The target was DNA-directed RNA polymerase subunit F from Archaea.

Target sequence: MTDGQYVSLAEVRDMLTAENEKRELLPMQKYALAQATDVCHITKEQADELIAKLLELDFVKDNPALAVKIADILPKYPVDVRAICSKERLVRPLDAEMIDQILDTVAPYL

Starting minibinder sequence: SSFSFFDFLGNMSVEQIRAYRIIMEMIDEGSSKEEIKEYIEEAKKEEPEVEEFLDVYEEDYLN

In silico complex, binder last:
Amino acid sequence: MTDGQYVSLAEVRDMLTAENEKRELLPMQKYALAQATDVCHITKEQADELIAKLLELDFVKDNPALAVKIADILPKYPVDVRAICSKERLVRPLDAEMIDQILDTVAPYL
Amino acid sequence: SSFSFFDFLGNMSVEQIRAYRIIMEMIDEGSSKEEIKEYIEEAKKEEPEVEEFLDVYEEDYLN
């Protein structure tokens, strides 16, 4: 279950789209919708599915913010994973196996 | 370079978006300019489509 503090870009896009159908959005909400729509190419269902799979990784399971960050960025290369995780306090140092697990998990959603 | 902030809005490729979001995340987490330059050099090798975008970013913000 995701709390409001760990909301994917796909969910933000869908929430603001639904709100925009009911009433005119505030300027800041219009900006957020435009940004989320422009950068997010997966459905909320796909994002939730990917986040759930990432949370199955032992070094991600207690860090839902990291799972959402990975799902929002969709890293494609090892350098992307190293950059995303460079300041994360992981349960163990990032290694090639962990990078491969992330990239393999994300690959179907690219 | 004629690239500007407004030129990005509504006109970025998926690859450019990914690279930009990674840089923003690195900044938010306190990465140095040198660490970001290292990411940029590797990213350009992996994804040639982002080369011009990242060269402009580096020139404008990191040099």

All structures and binding effects described here were computed, and none was measured.

The first step paired I17Y in helix 2 of the binder with A43W in helix 3. I17 rested against the target's V39, while A43 only grazed its V79. After these edits, the predicted affinity for the target was lower, so the starting sequence remained the working design. Y17 still met target V39, and W43 merely brushed target D80. Contacts appeared elsewhere, including a salt bridge from binder R21 to target D72, so the loss had no obvious cause, although either large ring may have fitted poorly.

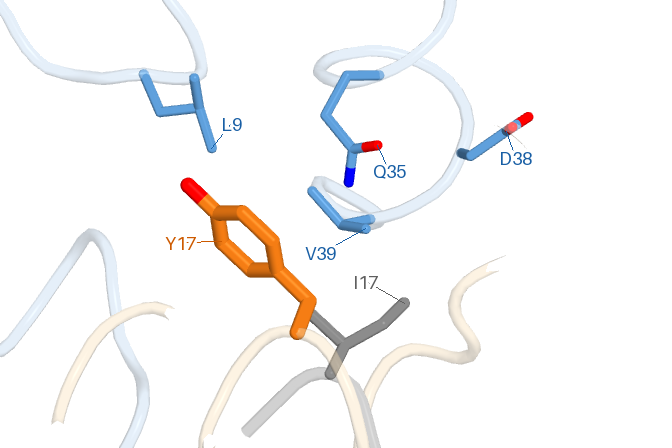
I17Y is shown near target L9, Q35, D38 and V39, with the old side chain gray, the new one orange and the target's residues blue. Throughout, dashed lines are the polar contacts of just the one model drawn; some don't hold up in repeat predictions, and the text doesn't count them.

The next step made A43V and E46A, both in helix 3. A43 scarcely reached target V79, and E46 lay against target Y77, hydrogen-bonding to it through the binder's backbone. Predicted binding after these edits was better than that of the working design, and both were kept. V43 now packed against V79, A46 preserved both contacts with Y77, and binder I22 reached target I84. Valine plausibly filled a small hydrophobic gap, while a backbone hydrogen bond had no need of a glutamate side chain. Neither edit was tested alone.

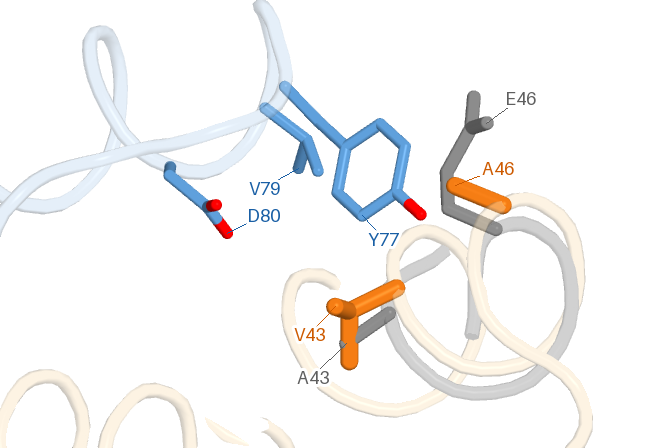
E46A and A43V are shown with target Y77, V79 and D80.

S31E, in a binder loop, came with E42I in helix 3. S31 lightly touched target S86 and K87, and E42 leaned on target V79. Had the binder taken on these edits, the expected result would have been a large loss of binding, so they were dropped. The variant could not be placed on the target with confidence, which left no contacts to explain the loss or assign it to either edit.

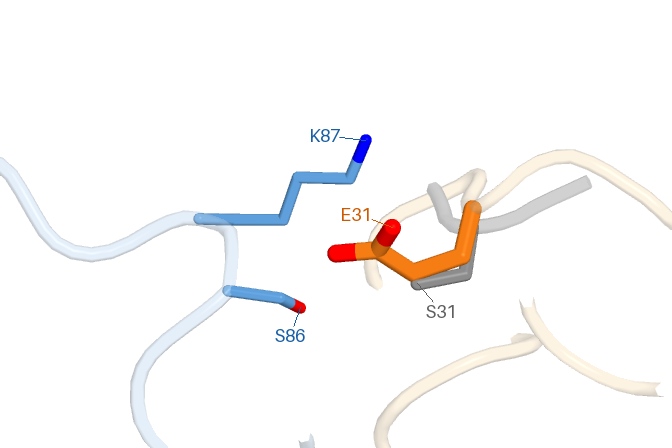
S31E is laid onto the earlier design's pose beside target S86 and K87.

E25D shortened a helix 2 side chain that lay against target K69 and formed a salt bridge with it. The variant was compared with the working design, and its modelled binding was judged better. D25 was carried forward. It retained both interactions with K69, and binder E15 gained a salt bridge to target K76. Aspartate carries the same charge as glutamate with one fewer rotatable bond, so it may have held the lysine at a smaller cost in flexibility.

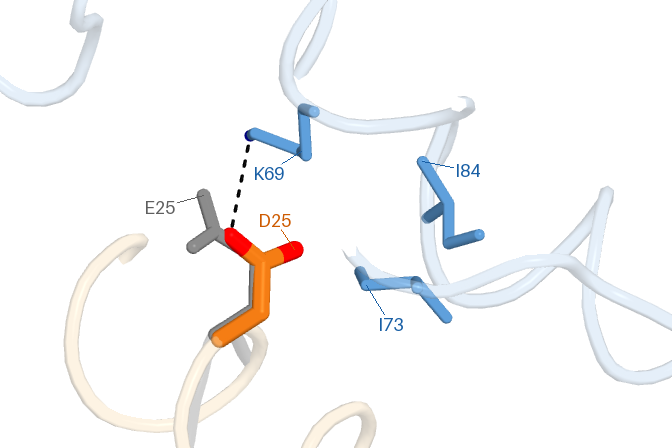
E25D is shown with target K69, I73 and I84.

E15N and R21F replaced two charged residues in helix 2. E15 paired with target K76, while R21 contacted target V39 and D72 and hydrogen-bonded to the D72 backbone. The binder bearing these edits was predicted to engage the target less tightly than the working design did, and was set aside. N15 hardly touched K76, F21 settled against the target's L9 and V39, and the binder's own L9 met target Q35. The new packing apparently did not repay the two lost polar interactions.

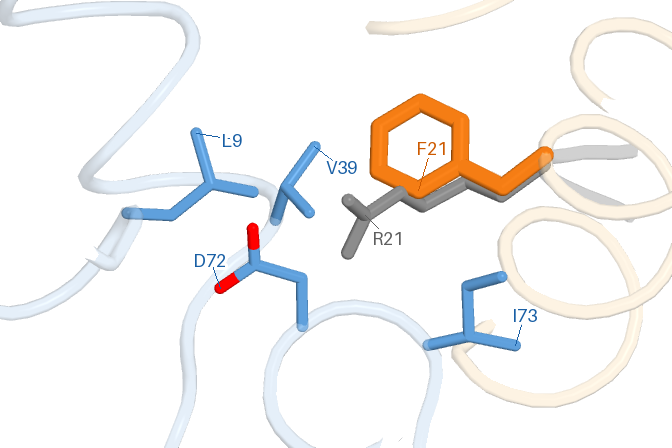
R21F is shown among target L9, V39, D72 and I73.

E47I changed the loop after helix 3, where E47 formed a salt bridge with target K76 and both packed against and hydrogen-bonded to target Y77. After this edit, the computed affinity was much lower, and E47 stayed. No reliable bound arrangement emerged. Because the edit stood alone, the loss could be assigned to this position. Isoleucine has neither a charge nor a side-chain hydrogen-bond acceptor, so it probably could not replace the carboxylate beside this target loop.

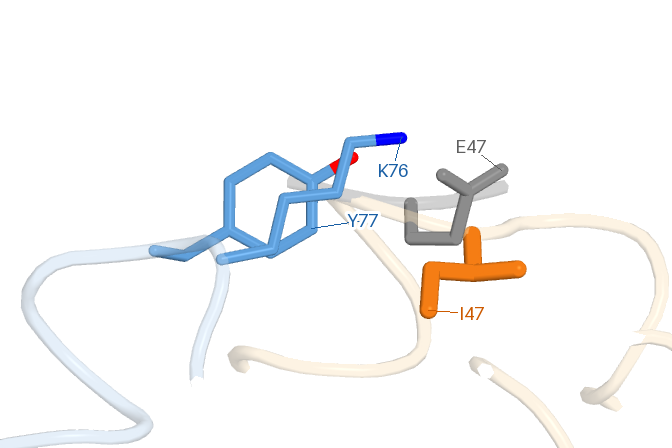
E47I is laid onto the earlier design's pose next to target K76 and Y77.

The following step combined I17Q and E29D in helix 2. I17 sat against target V39. E29 bridged to target K69 and contacted K87, but also lay near the target's like-charged D3 and E88. Modelled binding after these edits was better than that of the working design, and both were adopted. Q17 made light contact with target D38, V39 and H41. D29 kept both lysine contacts and remained near E88 but no longer near D3, and binder Y39 gained packing against target D80. Reduced repulsion may have helped, as may a polar residue at position 17, but their shares could not be separated.

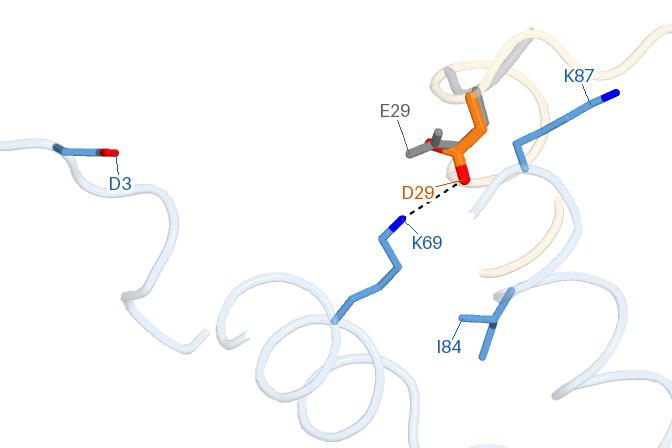
E29D is shown with target D3, K69, I84 and K87.

E42R was then combined with E47I. E42 touched target V79 and paired with target R82, while E47 held target K76 and Y77. Had the binder taken on this pair, the predicted result would have been a severe loss of binding, and neither edit was retained. R42 and I47 still packed against V79 and Y77, respectively, but both salt bridges vanished, along with the hydrogen bonds to Y77 from position 47 and the binder's A46 backbone. E47I had been very costly alone, so it could have accounted for much of this loss.

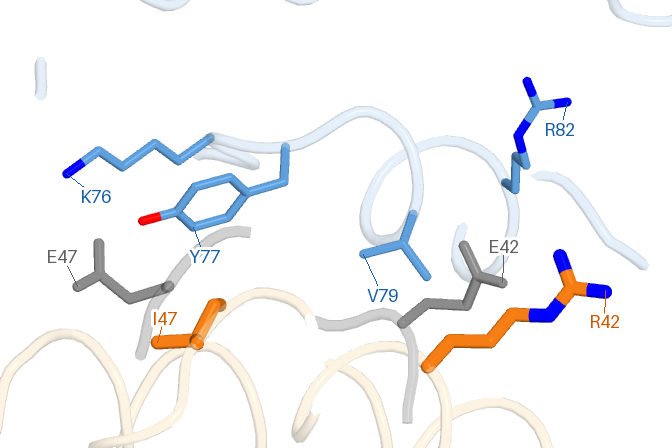
E47I and E42R are shown with target K76, Y77, V79 and R82.

E35Q and Y39I altered neighboring turns of helix 3. E35 formed a salt bridge with target K87, and Y39 lay across target V79, D80 and A83, hydrogen-bonding to D80. Set against the working design, the variant was judged far worse in predicted binding and was discarded. The binder's new Q35 found no lasting partner, and I39 kept V79 and A83 but lost D80. Binder R18 and R21 also lost packing against target P75 and V39, respectively. Hydrophobic contact alone seemed a poor substitute for the two polar links.

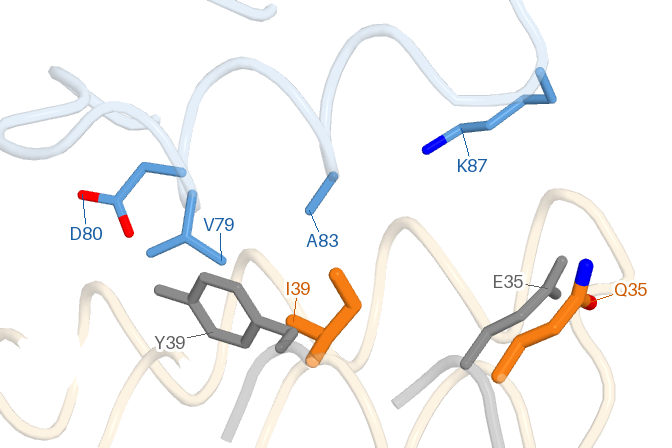
Y39I and E35Q are shown with target V79, D80, A83 and K87.

D29I in helix 2 was tried with Y39F in helix 3. D29 paired with target K69 and touched K87, while Y39 combined packing on target V79, D80 and A83 with its hydrogen bond to D80. The binder bearing these edits was expected to engage the target far less tightly than the working design did, so both were rejected. Its position on the target was too uncertain for contacts to be read. Removal of the carboxylate, the tyrosine hydroxyl or both was a likely cause.

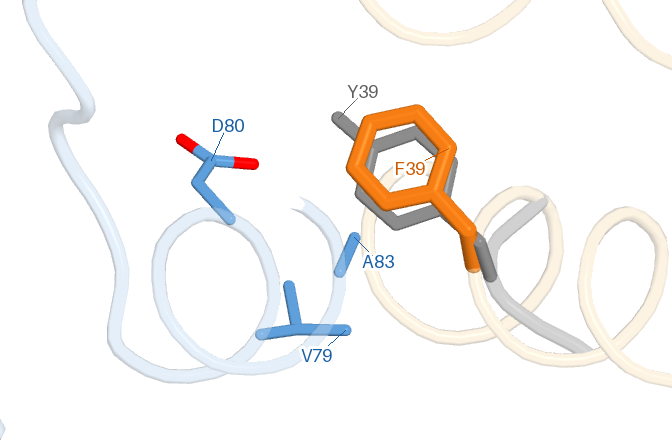
Y39F is laid onto the earlier design's pose by target V79, D80 and A83.

D25Q and E42K changed one acidic residue in each of helices 2 and 3. D25 formed a salt bridge with target K69, and E42 formed one with target R82 while touching V79. After these edits, the predicted affinity was about the same, and the working design was left unchanged. Both bridges disappeared, but Q25 still lay against K69 and K42 against V79. Those two charge pairs therefore looked dispensable when the packing survived, although opposing effects of the edits could have cancelled.

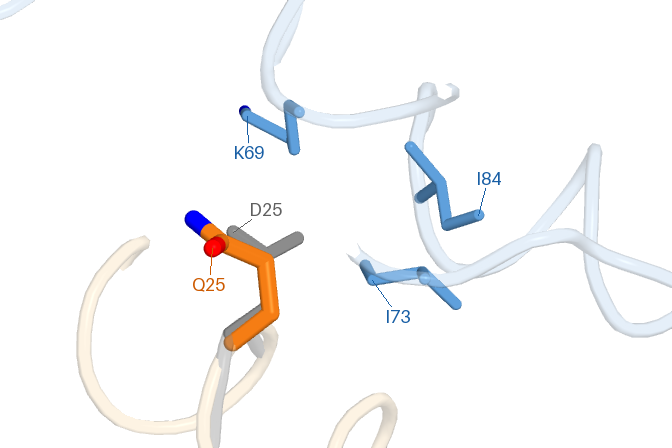
D25Q is shown with target K69, I73 and I84.

Two loop edits followed, G30Y and E47H. G30 skimmed target K87, and E47 had its salt bridge to target K76 and its hydrogen bond and packing with Y77. Computed binding after these edits was far worse than that of the working design, which was retained. Y30 made little more contact than glycine had. H47 touched Y77 but made neither polar interaction, and binder R18, Y39 and A46 each lost a contact. This again suggested a need for the carboxylate at position 47, though replacing a loop glycine could also have strained the backbone.

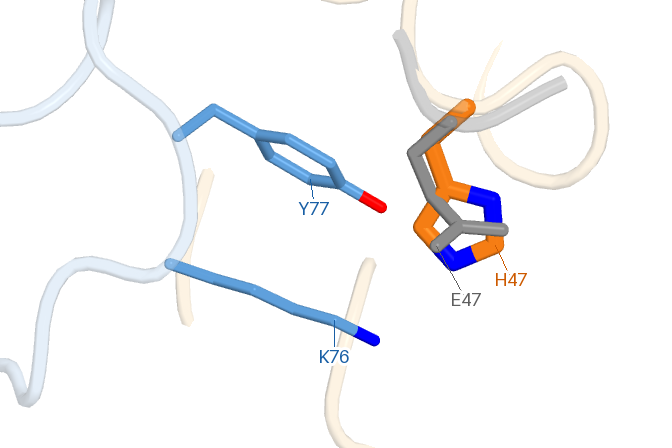
E47H is shown beside target K76 and Y77.

R18W and A46Y put aromatic rings into helices 2 and 3. R18 hydrogen-bonded to the backbone of target L74 and ran along P75 and K76, while A46 touched target Y77 and bonded to it through its own backbone. Had the binder taken on these edits, the modelled result would have been a steep loss of binding, so they were not kept. W18 contacted target K76, Y77 and D80, and Y46 contacted Y77 and V79, but both hydrogen bonds were gone. This target loop appeared to favor well-placed polar groups over added bulk.

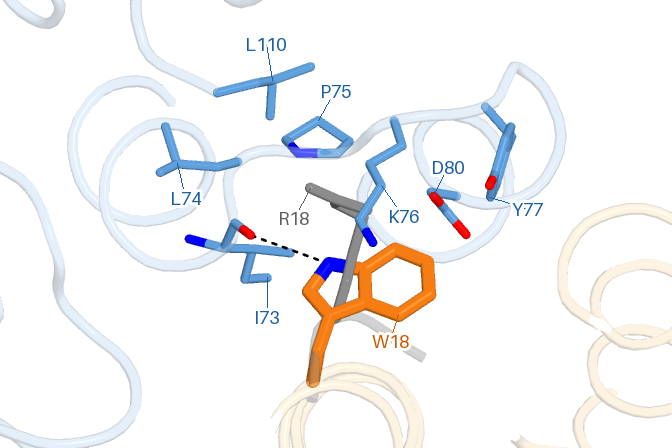
R18W is shown with target L74, P75, K76, Y77 and D80 and their neighbors.

F8Y in helix 1 accompanied R21L in helix 2. F8 had no persistent contact with the target, and R21 at this stage simply rested on target V39. The variant was assessed against the working design, and its predicted binding was judged better. Both edits were carried forward. Y8 still had no steady partner, whereas L21 packed against target I73. Binder Y39 lost its packing on target D80, and A46 its backbone bond to target Y77. Leucine plausibly suited the aliphatic surface of I73, though an indirect contribution from Y8 could not be excluded.

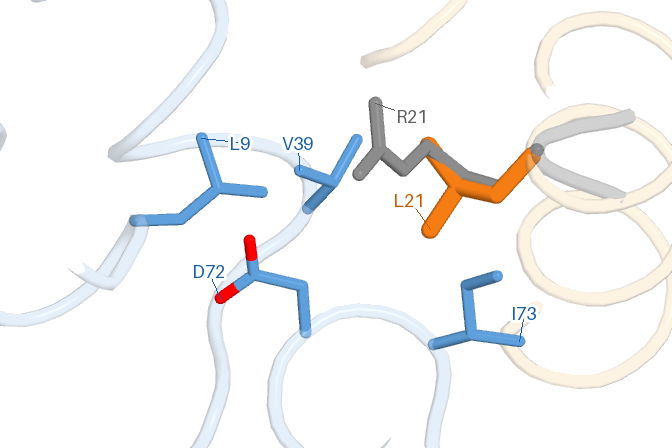
R21L is shown among target L9, V39, D72 and I73.

The next step joined F6Y in helix 1 to M26F in helix 2. F6 grazed target Y31, and M26 lay against target A83. The binder bearing these edits was predicted to engage the target less tightly than the working design did, and was dropped. Y6 had no stable contact, while F26 still met A83. The contacts did not clearly explain the loss, though a rigid ring may have fitted less comfortably than flexible methionine.

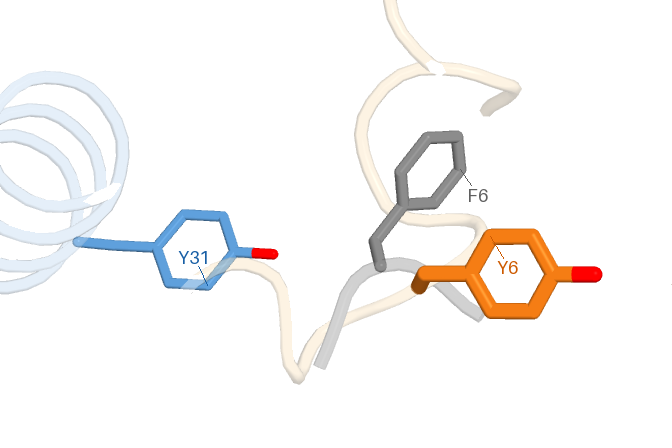
F6Y is shown with target Y31.

M26G and E35S shortened side chains in helices 2 and 3. M26 covered target A83, and E35 paired with target K87. After these edits, the expected affinity was much lower, and the working design stood. Neither new residue kept a steady hold on the target. The loss probably reflected giving up a hydrophobic contact and a salt bridge together, and glycine may also have destabilized helix 2.

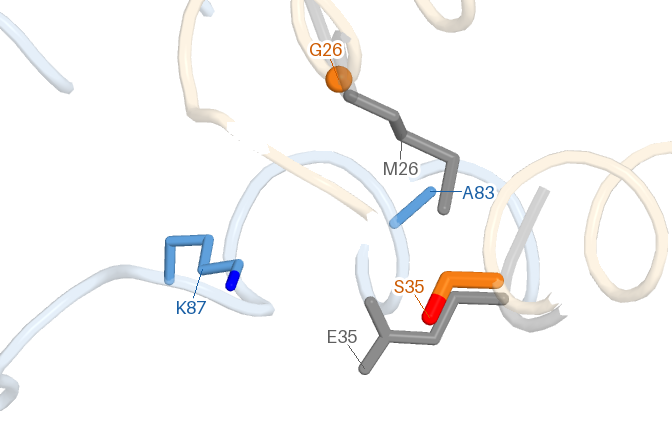
M26G and E35S are shown with target A83 and K87.

E15A and I22K both fell in helix 2. E15 by then only brushed target K76, while I22 sat against target I73 and D80. Predicted binding after these edits was far worse than that of the working design, and they were discarded. No trustworthy complex was obtained. I22K was the likelier cause, since burying a charge beside I73 would be costly even with D80 nearby, but it was not tested alone.

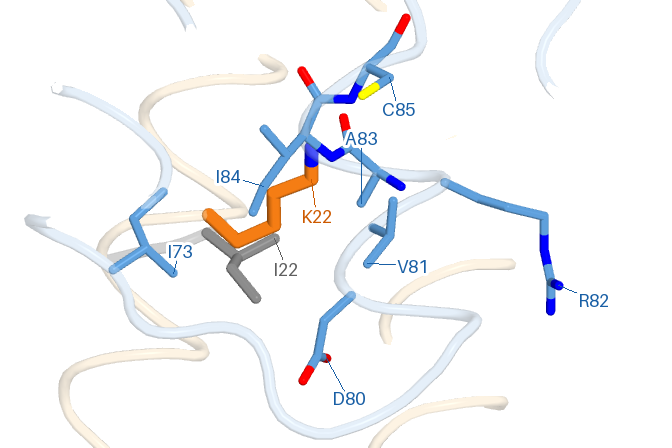
I22K is laid onto the earlier design's pose near target I73 and residues D80 to C85.

E15K in helix 2 was paired with Y39W in helix 3. E15 had only glancing contact with target K76, and Y39 packed against target V79 and A83 while hydrogen-bonding to D80. Had the binder taken on these edits, the computed result would have been a large loss of binding, so neither was adopted. K15 had no steady partner, and W39 kept the packing but lost the hydrogen bond. Binder Q17 lost its bond to target H41 and V43 its contact with V79, despite some new packing by Q17 and L21. The larger ring may have shifted the interface, and K15 may have been repelled by K76.

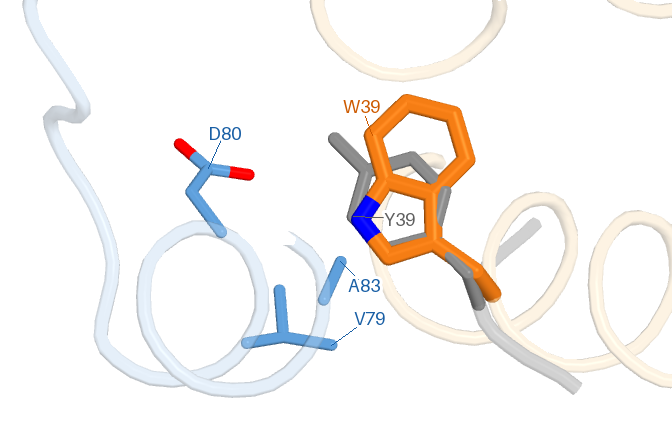
Y39W is shown with target V79, D80 and A83.

The best design overall carried F8Y, I17Q, R21L, E25D, E29D, A43V and E46A. It was predicted to bind far better than the starting design, and its interface was modelled with confidence.

Final sequence: SSFSFFDYLGNMSVEQQRAYLIIMDMIDDGSSKEEIKEYIEEVKKAEPEVEEFLDVYEEDYLN

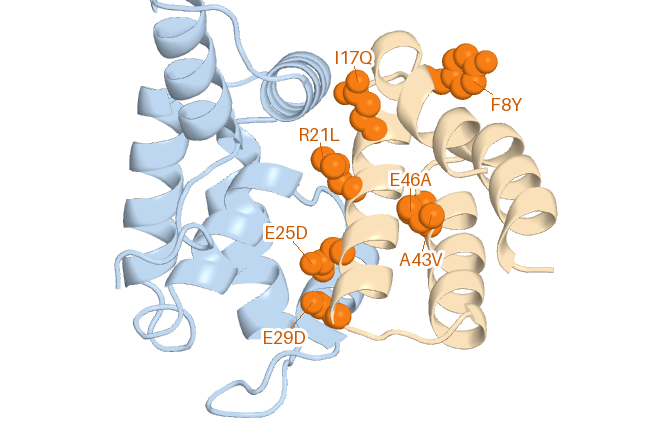
The whole final complex is shown with the target pale blue, the binder pale orange and the side chains that differ from the start as orange spheres.

Taken together, the predictions favored a binder whose helices 2 and 3 brought modestly sized hydrophobic side chains to the target: L21 and I22 against I73, M26 against A83, and V43 against V79. Alanine sufficed at position 46, beside target Y77.

Around that patch, they favored specific polar partners. The clearest case was glutamate at binder position 47, which hydrogen-bonded to target Y77 and, in earlier designs, also paired with K76. Evidence from paired edits supported binder Y39 for its bond to target D80, R18 for the backbone of target L74, E35 for target K87, and Q17, which in the final model bonded to target H41 and the D38 backbone. Short acidic side chains at binder positions 25 and 29 suited target K69, although the charges at positions 25 and 42 could be changed together with little predicted effect.

The predictions disfavored replacing binder E47 or Y39, even with other aromatic residues. They also went against variants with lysine at position 22, glycine at 26, or new aromatic bulk at 17, 18, 21, 26, 43 or 46, although each of those edits was seen only alongside another.